Designing a minibinder against the cupin fold metalloprotein WbuC

Target sequence: MKQITLSDMQQQSAAAAASPRLRAHRNLHPELTDPVQRLAIAMEPGTYVRPHRHPHTFELLLPLSGRFLVLHFDDEGKVLRRAILGEESRVLETEAGVWHAVLSLDPGGIIFEVKQGAYQPVSEQDSAAWAPAEGETSCAELMAWYATAQPGDDGKSAFIKK

Starting binder: GTTFFSSNEDDDYYLYLPSSEKYKAYDKKTLGYKEVTKDEVKSKFDKLPELPKSEDDLSDDTSYAEEDDDYIFYEYEDEDGNIVYIGFDRKKR

This is the structural model for those sequences.
């Protein structure tokens, strides 16, 4: 029996808030080569998630604590869909190959994630070229845009600012 | 440390496990890693990336990438354009 208790969640959120990335992972999978990745991810409202895709797997998301904005994009950076996990939406699955990003809306947010396949780092080809890499100063501007973005809005043109 | 790496030519990742000194190749059909020989990996690279043995051996241009309960990962691009994503065990006391 492997559990994520309320005490584990409190510790994980504290770790995320103290970390350089404002993010902390707790894996249920015993090793990175496990055929199913399943983990809790603690994220703060300042946690940057670069738009990305997983070409060979779905991504199943459940909110354990707090609310999360989920955006889907087309290949050109236009918003296709928007949902708020932890309000009306209680379970969300992103299809394989779909560009997406996540924004934590509440302090102490924790989202549970399931993906098929052994761990693989997200390649640069599967990270949105129009969006800043993590650590760039413009990430905060993109996250502010996430918060108000609606279907039909173009992230590429909204972000192209020097 | 446990290392994921790829060349600029390929979208495929390779895994090196320092404890067993084994190489594996990611198989997109099974979504898992298949054991391969070092010679098979060498055939895909002009020069295999040099893999640091410890965090102390990382160059100054190495970036922090992520961490979980078990690993801290760093990311860099070598002189030949190979992408290296190297993990070291977190010390637990």
């Amino acid at each position: 029996m492997k559990q994520i208790t309320l005490s584990d969640m409190q510790q994980q959120s504290a770790a995320a808030a103290a970390s350089p990335r404002l993010r902390a992972h707790r894996n249920l999978h015993p090793e990175l080569t496990d055929p199913v990745q399943r983990l809790a991810i603690a994220m703060e409202p300042g946690t940057y998630v670069r738009p990305h895709r997983h070409p060979h797997t779905f991504e199943l998301l459940l909110p354990l604590s707090g609310r999360f904005l989920v955006l889907h994009f087309d290949d050109e950076g236009k918003v296709l869909r928007r949902a708020i996990l932890g309000e009306e939406s209680r379970v969300l699955e992103t299809e394989a190959g779909v560009w997406h990003a996540v924004l934590s809306l509440d302090p102490g947010g924790i989202i549970f994630e399931v993906k098929q396949g052994a761990y693989q780092p997200v390649s640069e080809q599967d990270s949105a070229a129009w969006a800043p890499a993590e650590g760039e100063t413009s990430c905060a501007e993109l996250m502010a845009w996430y918060a108000t973005a609606q279907p039909g809005d173009d992230g590429k043109s909204a972000f192209i600012k020097k | 440390g446990t290392t994921f790496f790829s060349s600029n030519e390929d979208d495929d990742y390779y895994l090196y496990l320092p404890s067993s000194e084994k190489y594996k190749a990611y198989d997109k059909k099974t979504l898992g890693y298949k054991e391969v020989t070092k010679d098979e990996v060498k055939s895909k690279f002009d020069k295999l990336p040099e893999l640091p043995k410890s965090e102390d051996d990382l160059s100054d241009d190495t970036s922090y990438a992520e961490e979980d309960d078990d690993y801290i990962f760093y990311e860099y691009e070598d002189e030949d354009g190979n992408i290296v994503y190297i993990g070291f065990d977190r010390k637990k006391r």

Nothing here was measured in a laboratory: the structures are predictions, and each effect is judged by a computed score for the interface.

The first mutant of the binder is E66W/D68E. E66, on a strand, forms a salt bridge with target R21 and a hydrogen bond with target Y119, while loop residue D68 contacts target H25 and N27. The modelled interaction gets much weaker, so the starting design is kept. No reliable complex emerges, and either change could be responsible.

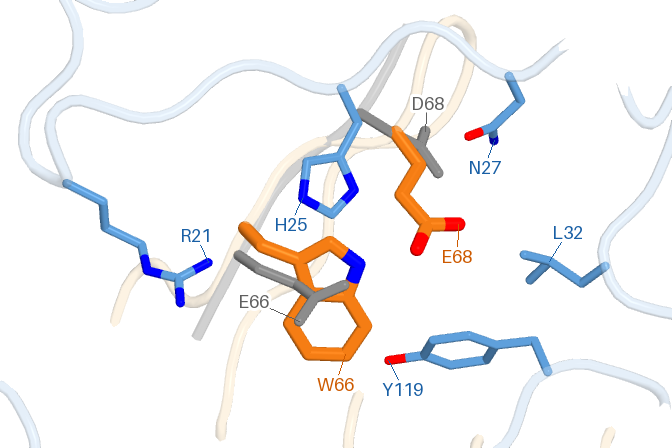
E66W/D68E near target R21, H25, N27 and Y119, with old side chains gray, new ones orange and target residues blue. Throughout, dashed lines are the polar contacts of just the one model drawn; only those that persist from model to model count as bonds in the text.

N8K/D10S/Y13W alters two loop residues without steady contacts, along with a strand tyrosine resting on target Q120, P121 and S123. This mutant is far superior by the score and becomes the best design so far. W13 still covers Q120 and P121 and adds hydrogen bonds to S123 and the P121 backbone. Its broad ring and donor NH plausibly explain the gain, though the loop changes may contribute.

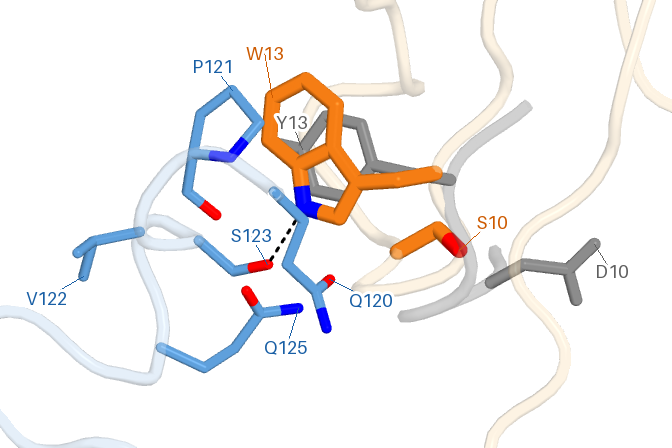
Y13W and D10S beside target Q120, P121, S123 and Q125.

In T2I/E66W, T2 has no steady partner, and E66 by now only grazes target R21, H25 and Y119. The result is a better predicted binder, and both changes are carried forward. W66 lies against target H25, L32 and Y119, hydrogen-bonding to the last, while binder Y64 and E75 gain polar contacts with target R21. I2 has no steady contact, so a large ring filling this partly hydrophobic patch is the likelier cause.

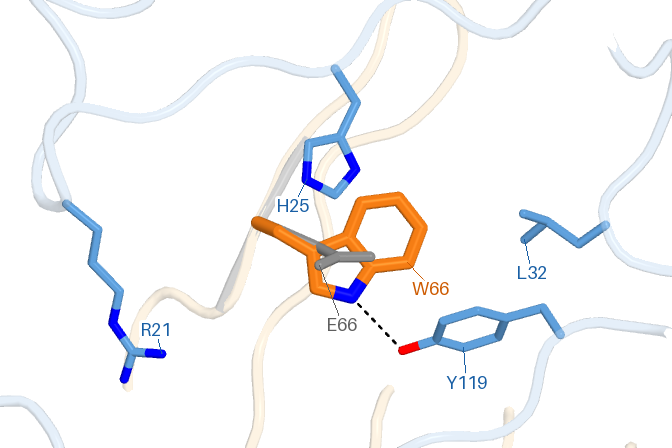
E66W among target R21, H25, L32 and Y119.

S59P/S63K/E67G changes a loop serine with no stable contact, a strand serine brushing target R21, and E67, whose backbone hydrogen-bonds to that of target H25. Predicted affinity is about the same, and the mutant is set aside. G67 keeps the backbone bond, which suggests that the glutamate side chain is dispensable.

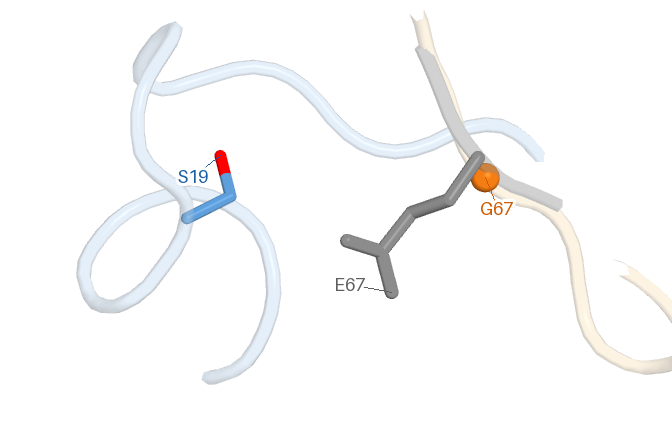
E67G near target S19.

Next comes W13H/L31H/D69Q. W13 holds target Q120, P121 and S123, strand residue L31 touches target H56 and Q116, and loop residue D69 pairs with target R26. These changes are expected to reduce affinity and are not kept. H13 retains only Q120, H31 loses Q116, and Q69 contacts R26 and N27 without a salt bridge. The smaller ring and the missing charge may both matter.

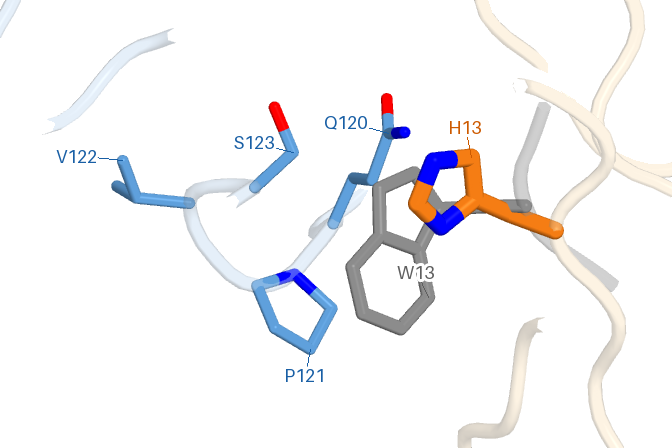
W13H beside target Q120, P121 and S123.

F4Y/L31Y alters a strand phenylalanine set against target L32, Y119 and P121, and again the leucine next to target H56 and Q116. The mutant is far inferior by the score. Both tyrosines keep the old contacts, and Y31 adds target G117, although binder Y64 and E75 lose their polar links to target R21. The local contacts do not explain so large a drop; a buried hydroxyl or crowding is possible.

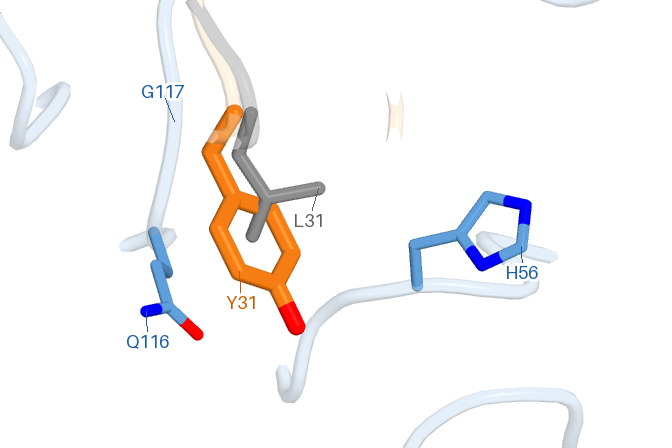
L31Y beside target H56, Q116 and G117.

E67G/F73I removes the side chain at the backbone link to target H25 and replaces a strand ring touching target L32. The score hardly moves, and the best design so far stands. G67 preserves the link, while I73 no longer reaches L32. That contact may matter little because binder F4 and W66 also cover the leucine.

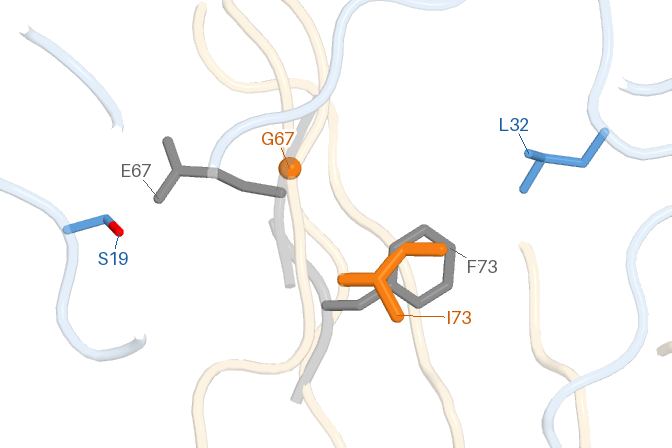
E67G/F73I with target S19 and L32.

L31H/E67Q changes the residues whose backbones bond to target A118 and H25, respectively. It is neither a better nor a poorer predicted binder and is not adopted. Both bonds survive, and H31 touches target H56 and Q116 as leucine did. Histidine thus seems tolerable here, pointing to W13H or D69Q as the source of the earlier loss.

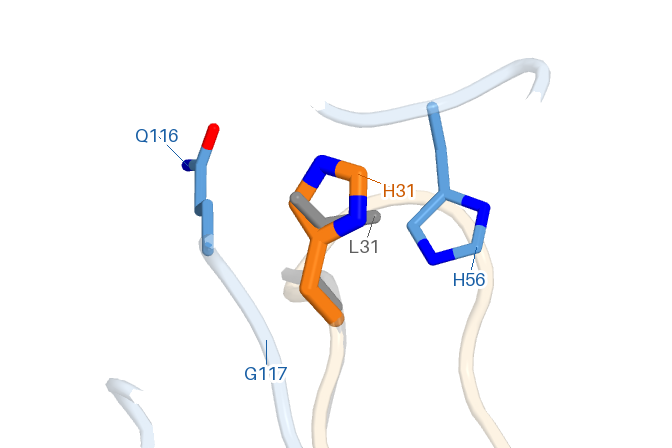
L31H beside target H56, Q116 and G117.

In Y64L/D68N, the strand tyrosine being replaced rests on target P20 and R21, and the aspartate hydrogen-bonds to target N27. The modelled interaction stays about as strong, so nothing is carried forward. L64 keeps only R21 and N68 only target H25, while binder E67 gains a hydrogen bond to target S19. The lost contacts appear to be either minor or compensated.

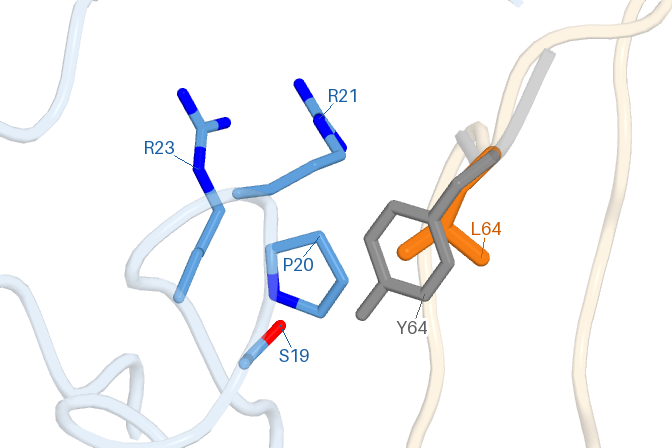
Y64L near target S19, P20, R21 and R23.

K28Y/D68H puts rings at two loop positions, where lysine touches target H56 and aspartate touches target H25 and N27. A large reduction in affinity is expected. Y28 and H68 make new hydrogen bonds, but binder W13 loses its bond to the target P121 backbone, and W66 leaves H25. The added bulk may shift the binder off more valuable contacts.

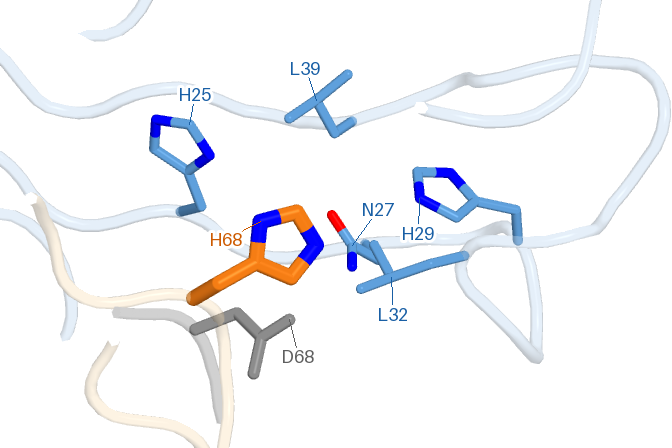
D68H among target H25, N27, H29 and L32.

W13Y/L31G/W66S shrinks three strand residues, which cover target Q120 and P121, H56 and Q116, and H25, L32 and Y119, respectively. This is a much poorer predicted binder. The model cannot place it with confidence, probably because too much packing surface disappears at once.

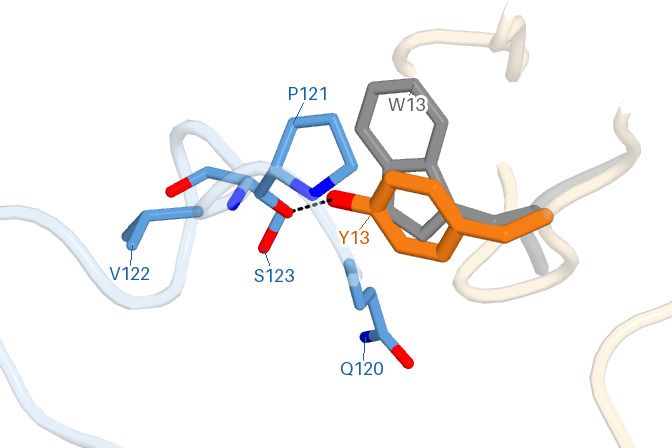
W13Y beside target Q120, P121 and S123.

L15V/E67P alters a strand leucine that skims target T33 and the glutamate whose backbone bonds to target H25. The modelled interaction weakens greatly. P67 touches target S19, but the H25 bond is gone, and neighbouring W66 loses its contact with target L32 and its bond to Y119. Unlike glycine or glutamine, proline has no backbone NH and distorts strands, making it the likelier cause.

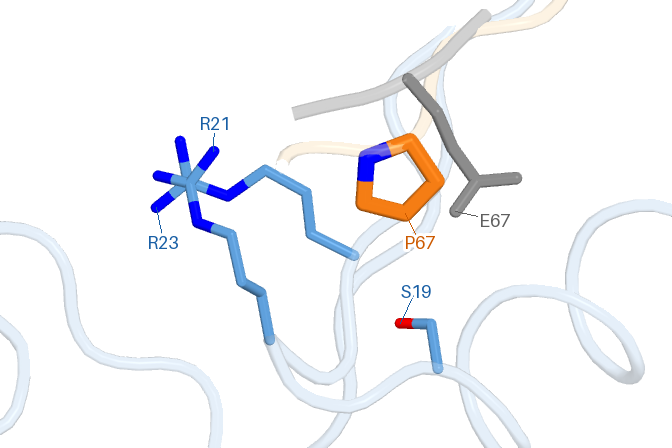
E67P near target S19, R21 and R23.

In Y33H/D69G, strand residue Y33 lies on target A118 and hydrogen-bonds to the Y119 backbone, while D69 makes the salt bridge to target R26. The mutant proves far inferior by the score and has no dependable docking position. Histidine may be too short to replace the tyrosine, and glycine cannot pair with arginine, but the two effects cannot be separated.

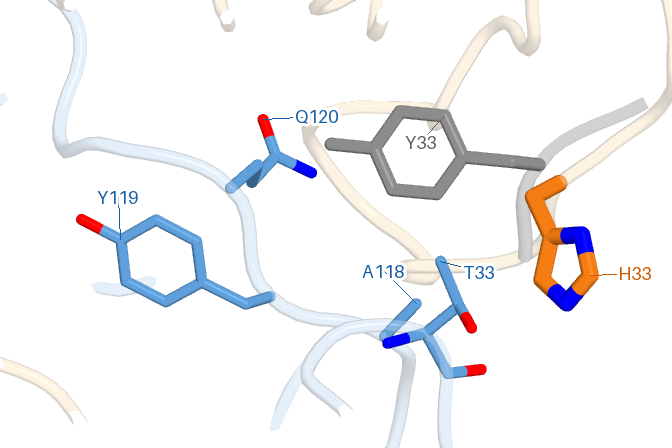
Y33H, overlaid on the earlier design's pose, near target T33, A118, Y119 and Q120.

K8H/D11M/E75F replaces three charged residues. Loop residue K8 grazes target E124, nearby D11 hydrogen-bonds to target Q125, and strand residue E75 pairs with target R21. Predicted affinity falls sharply, and no convincing complex forms. Greasy side chains may suit these polar partners poorly. The R21 salt bridge alone is unlikely to explain it, since Y64L/D68N lost that bridge without penalty.

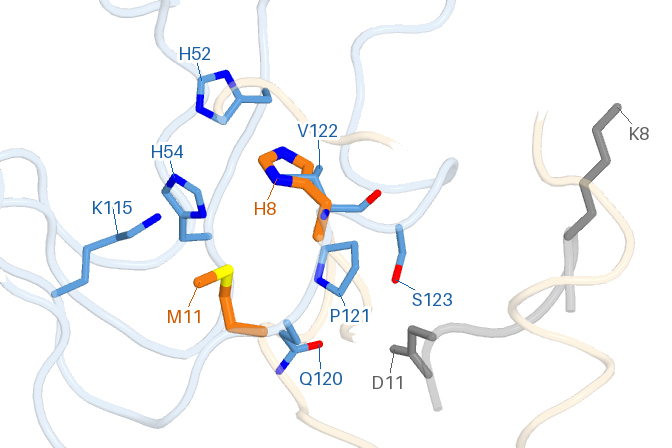
K8H and D11M, overlaid on the earlier design's pose, near target H52, H54, K115 and Q120 to S123.

E9R/E67G reverses the charge of a loop residue with no steady contact and trims the residue backbone-bonded to target H25. It is expected to enhance affinity, and both changes are kept. The backbone bond persists and binder I2 now touches target L32, though W66 loses its hydrogen bond to target Y119. E67G brought no gain in other combinations, so E9R may be responsible, but R9 has no steady contact to explain it.

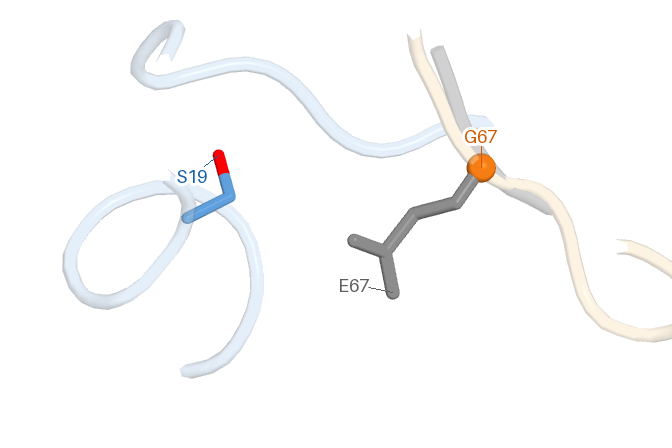
E67G near target S19.

The best design overall is therefore T2I/N8K/E9R/D10S/Y13W/E66W/E67G, with a confidently modelled interface and a score far superior to that of the start.

Final binder: GITFFSSKRSDDWYLYLPSSEKYKAYDKKTLGYKEVTKDEVKSKFDKLPELPKSEDDLSDDTSYAWGDDDYIFYEYEDEDGNIVYIGFDRKKR

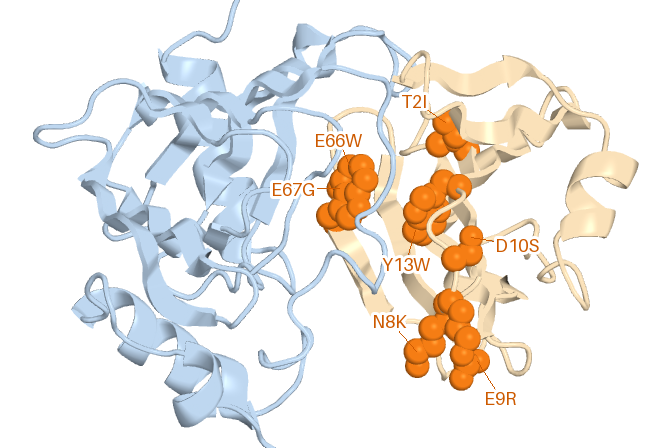
The final complex, with the target pale blue, the binder pale orange and the changed side chains as orange spheres.

The predictions favor tryptophan at binder position 13, over target Q120 and P121, and at 66, against target H25 and Y119. They also favor keeping F4 on the patch formed by target L32, Y119 and P121, Y33 on target A118, and an acid at 69 facing target R26, although none was tested alone. Binder positions 31 and 67 supply backbone bonds to target A118 and H25. Leucine or histidine fits the first, and glycine, glutamate or glutamine the second, while positions 64 and 73 tolerate aliphatic replacements.

The main things to avoid are proline at binder position 67 and smaller side chains in place of the tryptophans. Residues larger than aspartate or asparagine at 68, tyrosine at 4, 28 or 31, and hydrophobic residues at 11 and 75 are also suspect, since they appear only in much poorer predicted binders.